# Design review: a nanobody against Aspergillus HUB1

A lysine stands near the start of a helix on the ubiquitin-like modifier HUB1 from Aspergillus, offering a binder both a charged tip and a long hydrocarbon stem. Beyond it lie a leucine, several alanines and a loop that carries an aspartate.

The target sequence is: MITVYVNDRLGTRAAIPCLASDPIKLFKAQVAARIGRDTHEILLKRQGERPFKDFLTLADYSVSNGAQLDL

The starting nanobody is: QVQLQESGGGLVAAGGSLRLSCAASGNGFRINAMGWYRQAPGKERELVASIFDDDDIIYADSVKGRFTISRDNAKNTVYLAMASLKPEDTAVYYCAAPAVRLDPSGSPLRDGYIYWGQGTQVTVSS

A model of the two together, with the target as the first chain:
Amino acid sequence: MITVYVNDRLGTRAAIPCLASDPIKLFKAQVAARIGRDTHEILLKRQGERPFKDFLTLADYSVSNGAQLDL
Amino acid sequence: QVQLQESGGGLVAAGGSLRLSCAASGNGFRINAMGWYRQAPGKERELVASIFDDDDIIYADSVKGRFTISRDNAKNTVYLAMASLKPEDTAVYYCAAPAVRLDPSGSPLRDGYIYWGQGTQVTVSS
């Protein structure tokens, strides 16, 4: 179990407990629930990178405990 | 407010089949996805299968071709059909659902959560 932080440009910051082996799409579904949006509206990325692909996992992107991701 | 109830676990011989059910109850929520995790003794919890509100499905590699997830929207119930069971499939299986809370007008609130069932034991004997 790890904690990943997601931030948007409007000041939203959420701490998301998850598994590194979780698919990106399932992680997105959890983020969407936390911020009151639909899963398909969520684009995850690190600064300066392309959005994460749904069929990969957090581990595929080397996301570890305490990681910061942008919406 | 969302309650998840698993059923269908039990003891089965290797090569056998089981069907798990997870019924979601409550009001004022929209479920983004429903899925199954499992945790074997001494191991980390792992995703088994998930089905999303757009009907997309994701399986763990270890269960592809043997397990099938499906959904009955009229009953807010998700099923996991497990076939060709192996002793390695022995675990507590948990249903989980990320869900958005809605206000009385149907507008999304910003306090949704991932909700978990109590777990159901599946034991596969050799």

Residues are numbered sequentially along each chain, without an antibody numbering scheme. All structures and effects on binding are computed, not measured, and reflect how a structure prediction model rates the interface.

In the starting model, binder D54 and D56 form salt bridges with target K25, while binder F52 lies against target K25 and L26. Framework residues cover the target's L19, D22, P23 and L26. In CDR1, R30 pairs with target D38, and CDR3 follows the helix out to target G36. Each variant is made from the template, meaning the best design so far.

## F52R

F52R is expected to hurt binding severely, and the starting design remains the template. The CDR2 phenylalanine rests against target K25 and L26, whereas the arginine variant cannot be placed on the target with confidence. A likely reason is that arginine removes a flat nonpolar surface and brings a positive charge close to the lysine.

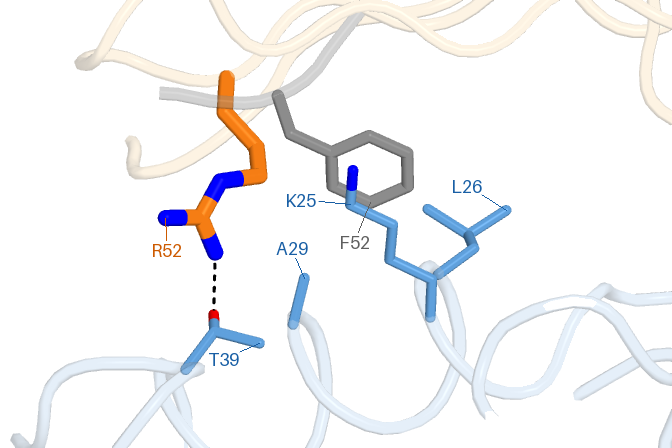
F52R beside target K25, L26, A29 and T39, with the old side chain in gray, the new one in orange and target residues in blue. Only one of the repeated predictions is pictured each time, with dashes for its possible hydrogen bonds; only those that persist from model to model count as bonds in the text.

## F52N and D111Y

The pairing of F52N with D111Y scores far below the template and is dropped. No reliable complex emerges. Asparagine is smaller and more polar than the ring that covers target K25 and L26, while binder D111 only grazes target A33 and R34 in the template. Losing the ring is the more obvious suspect, but the tyrosine's effect cannot be separated from it.

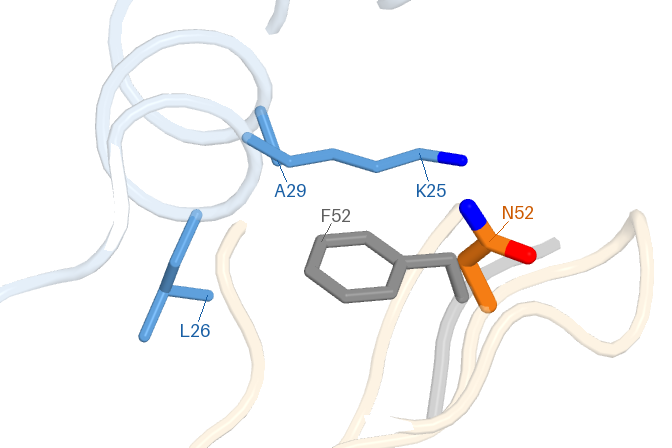
F52N, with the variant laid onto the earlier design's pose, beside target K25, L26 and A29.

## F52E and L109P

Together, F52E and L109P are predicted to weaken binding greatly, so neither is kept. The binding mode is again uncertain. Glutamate might seem a partner for target K25, but binder D54 and D56 already serve that charge, and a carboxylate is a poor cover for target L26. Binder L109 has only marginal contact with target A33, I35 and G36, although a proline there could distort CDR3 and share the blame.

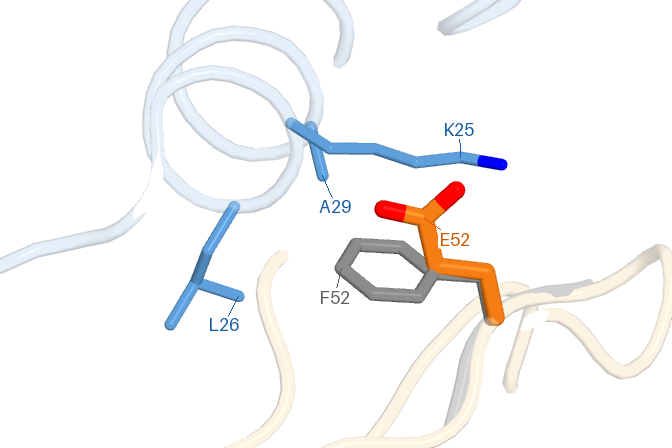
F52E, superimposed on the earlier design's pose, with target K25, L26 and A29.

## P104S

P104S scores about level with the template and is not adopted. Neither proline nor serine at this CDR3 position keeps a contact with the target. The loop appears able to do without proline's rigidity here.

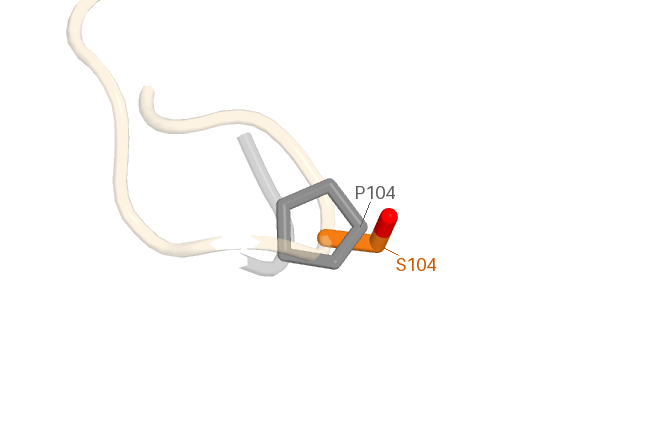
P104S, with no target residue close enough to be drawn.

## R30K and I58M

Combining R30K with I58M leaves predicted binding essentially unchanged, and the template stands. Lysine preserves the salt bridge that arginine makes with target D38, suggesting that either positive side chain can serve. In CDR2, methionine keeps the isoleucine's contact with target P23 and also reaches target K25, but the pair shows no net benefit.

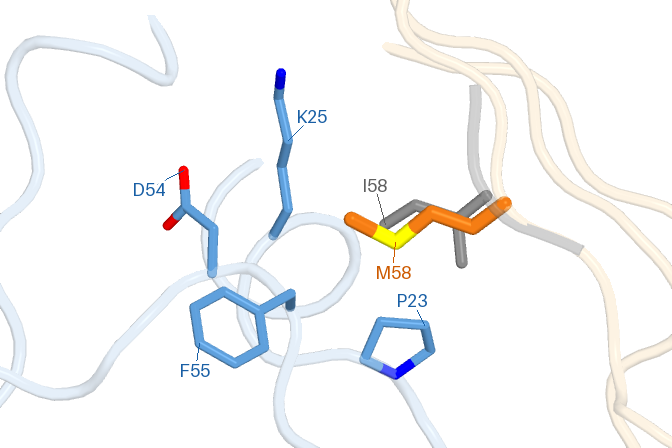
I58M with the target's P23, K25, D54 and F55.

## N32I and R110Y

The variant carrying N32I and R110Y scores far below the template and is set aside. In the template, binder N32 sits against target A29 and hydrogen bonds to its backbone, while binder R110 leans on target I35. The variant has no dependable placement. Branched isoleucine may fit poorly against the helix, or the tyrosine ring may fail to lie where flexible arginine does, but neither possibility is tested alone.

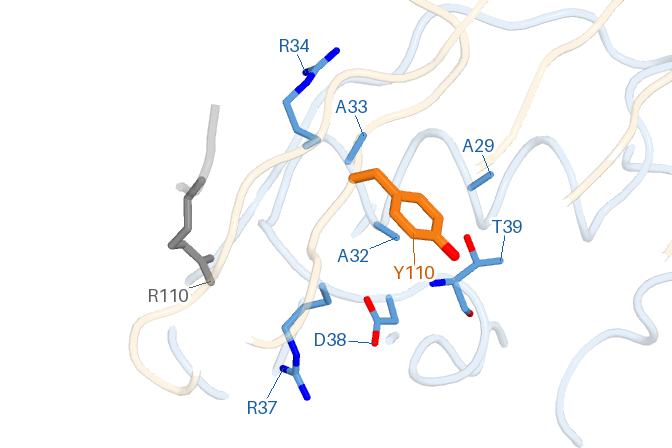
R110Y, overlaid on the earlier design's pose, with target A29, A32, A33, R34, R37, D38 and T39.

## P108L

P108L is predicted to strengthen binding, and this variant becomes the template. Proline at this CDR3 position touches target G36, and leucine extends the contact to target R37. Because glycine has no side chain, the target loop offers accessible backbone for a nonpolar group to lie against. The leucine's longer reach probably lets it cover more of that surface.

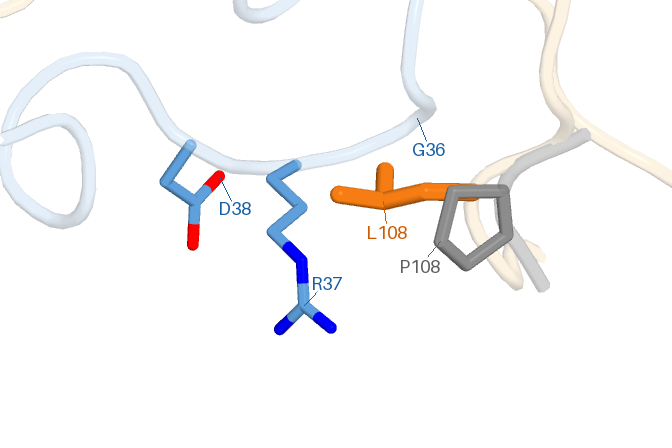
P108L next to target G36, R37 and D38.

## I57V and Y113T

I57V with Y113T is expected to make little difference, so the P108L design stays the template. Binder I57 brushes target F55, and valine has no lasting contact. Threonine at binder position 113 skims target A33 and R34 much as tyrosine does. Elsewhere, binder L47 gains a backbone hydrogen bond to target S21, without an overall gain. Both substituted side chains seem peripheral.

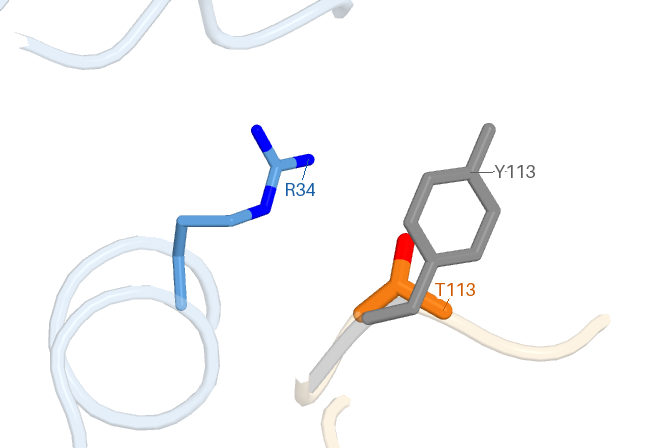
Y113T near target R34.

## L102R

L102R is expected to hurt binding and is not carried forward. Neither leucine nor arginine holds a steady contact with the target, so direct contacts do not explain the result. Binder L108 does lose its contact with target R37, which hints that the substitution shifts the CDR3 loop.

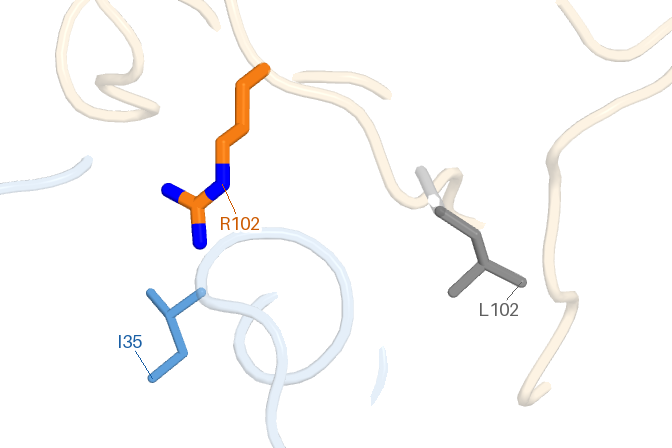
L102R near target I35, with the old binder laid onto the new pose.

## F52V and G112P

With F52V and G112P, the design scores far below the template, and both are discarded. The model finds no convincing way to seat this variant. Valine is nonpolar but has much less surface than phenylalanine to offer target K25 and L26. Binder G112 uses its backbone to hydrogen bond with target A33 and R34, and proline both lacks an amide hydrogen and restricts backbone shape. Either substitution could account for the loss.

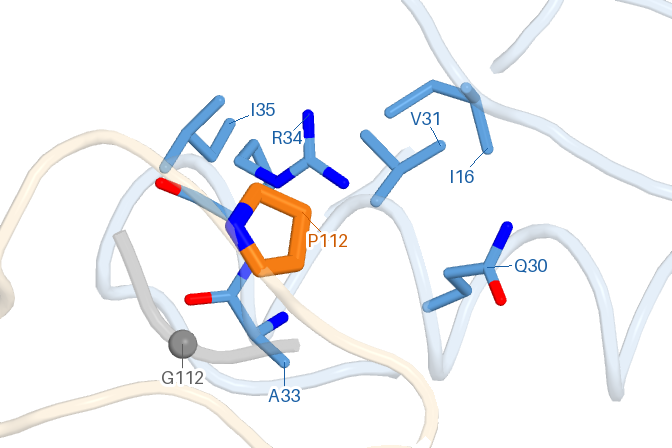
G112P, placed on the earlier design's pose, among target I16, Q30, V31, A33, R34 and I35.

## N32L and Y113S

N32L and Y113S together are expected to help, and both join P108L in the template. Binder L32 gives up the asparagine's hydrogen bond to target A29 and instead spreads across target A29, A32 and A33. These alanines form a low, nonpolar patch on the helix that suits an aliphatic side chain. Binder S113 only grazes target A33, and binder P98 loses contact with target Q30.

The new contacts point to leucine as the likelier contributor, although no variant isolates it. The contrast with N32I could reflect side-chain shape or the R110Y that accompanies that substitution.

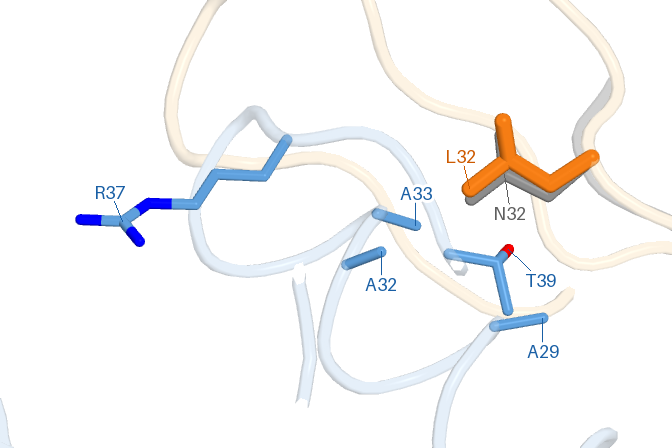
N32L with target A29, A32, A33, R37 and T39.

## L108I

L108I is predicted to weaken binding, so leucine stays. Isoleucine still meets target G36 but no longer reaches target R37. Binder V100 also loses a contact with target G36, while binder P98 regains target Q30. Since the side chains are isomers, shape appears to matter more here than hydrophobicity alone. Proline and isoleucine both miss target R37, and each scores below leucine.

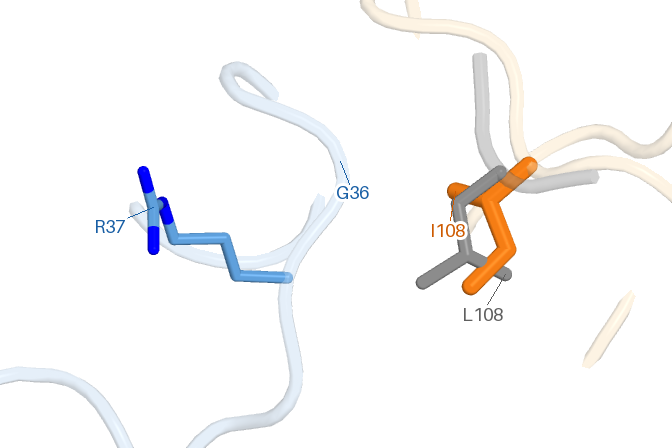
L108I beside target G36 and R37.

## R30Y and D54G

Introducing R30Y and D54G into the binder is expected to hurt substantially, and the template is retained. The salt bridges from binder R30 to target D38 and from binder D54 to target K25 both disappear, and neither replacement makes a stable contact. Binder V100 also loses target G36, while binder P98 picks up target Q30. The missing charge pairs are the probable cause, though their separate weights are unknown.

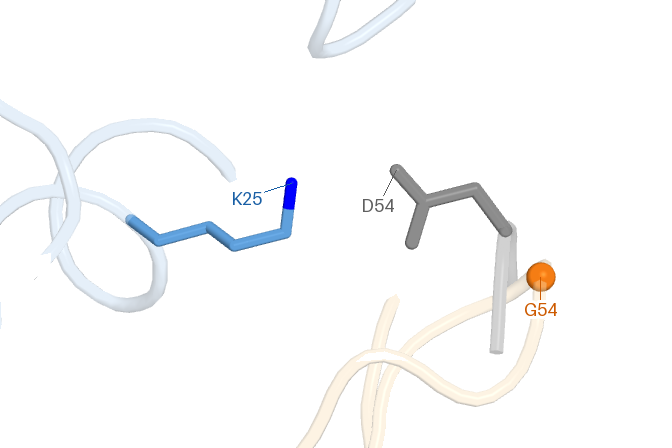
The binder's D54G with target K25.

## D56P and A99S

D56P plus A99S scores far below the template and goes no further. The variant yields no trustworthy pose. Proline removes the carboxylate that pairs with target K25 and may also bend the CDR2 turn. Binder A99 makes only glancing contact with target A33, so serine looks like the milder change, but an effect on CDR3 cannot be excluded.

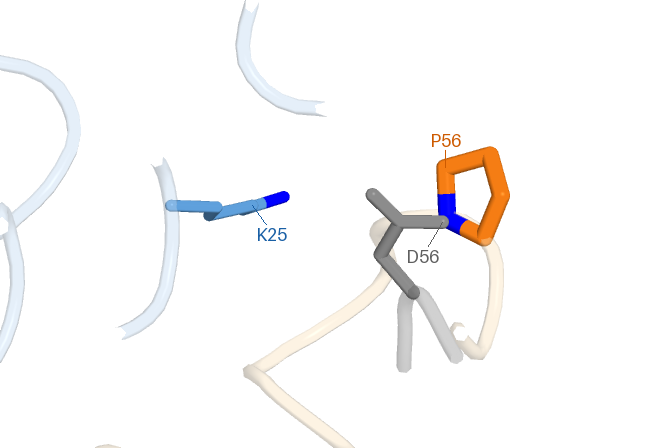
D56P, set onto the earlier design's pose, with target K25.

## D103T

D103T is predicted to be roughly neutral, and the template keeps its aspartate. Neither side chain engages the target consistently. As with neighboring binder position 104, this part of CDR3 seems to tolerate a small polar replacement.

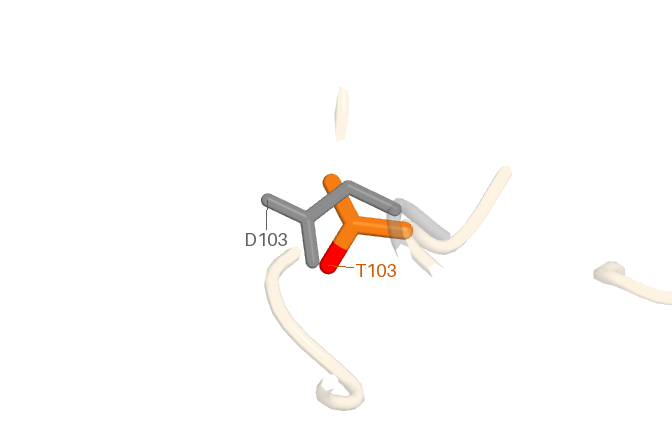
D103T, with no target residue near enough to show.

## S107K and D111N

The combination of S107K and D111N scores above the template and replaces it. Binder D111 only skims target A33 and R34, whereas N111 forms a backbone-to-backbone hydrogen bond with target R34. Binder position 107 has no steady target contact as either serine or lysine, and binder L47 recovers contact with target L26.

Because the new bond involves main-chain atoms, the side chains presumably act indirectly, perhaps by settling CDR3 against the end of the helix. Both substitutions also make the loop's net charge more positive, and neither can be credited alone.

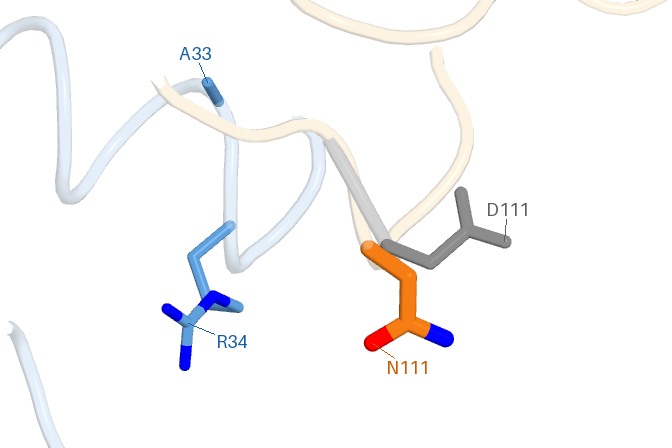
D111N alongside target A33 and R34.

## The design with N32L, S107K, P108L, D111N and Y113S

The best design overall carries these five substitutions. It scores far above the starting nanobody, and its interface is modelled with confidence.

Its sequence is: QVQLQESGGGLVAAGGSLRLSCAASGNGFRILAMGWYRQAPGKERELVASIFDDDDIIYADSVKGRFTISRDNAKNTVYLAMASLKPEDTAVYYCAAPAVRLDPSGKLLRNGSIYWGQGTQVTVSS

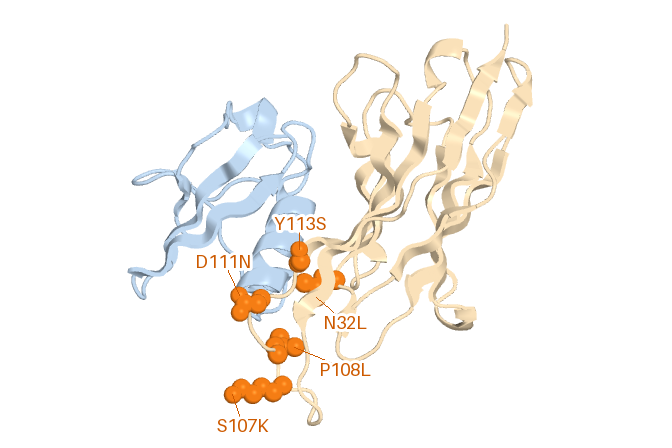
The whole final complex, with the target in pale blue, the binder in pale orange and side chains that differ from the start as orange spheres.

## What HUB1 wants from a binder

The predictions favor a binder that meets both parts of target K25, with aspartates at binder positions 54 and 56 for the charge and phenylalanine at 52 for the stem and the adjacent target L26. Binder position 30 appears to suit a positive side chain, arginine or lysine, facing target D38. Framework residues Y37, R45 and L47 cover the target surface from L19 to L26, although no variant tests them.

Farther along the site, the favored design places leucine at binder position 32 over the target's alanine patch and leucine at 108 across target G36 and R37. Binder P98, V100, R110 and I114 add side-chain contact along the helix, and the backbones of binder N111 and G112 bond to target R34 and A33. Binder positions 103, 104 and 113 appear more forgiving.

The predictions argue against replacing binder F52, since every variant that does so falls far behind, though only arginine is tested alone. They also disfavor isoleucine at binder position 108 and arginine at 102. On the less direct evidence of paired substitutions, they discourage stripping away the salt bridges, combining N32I with R110Y, and putting proline at binder positions 56, 109 or 112.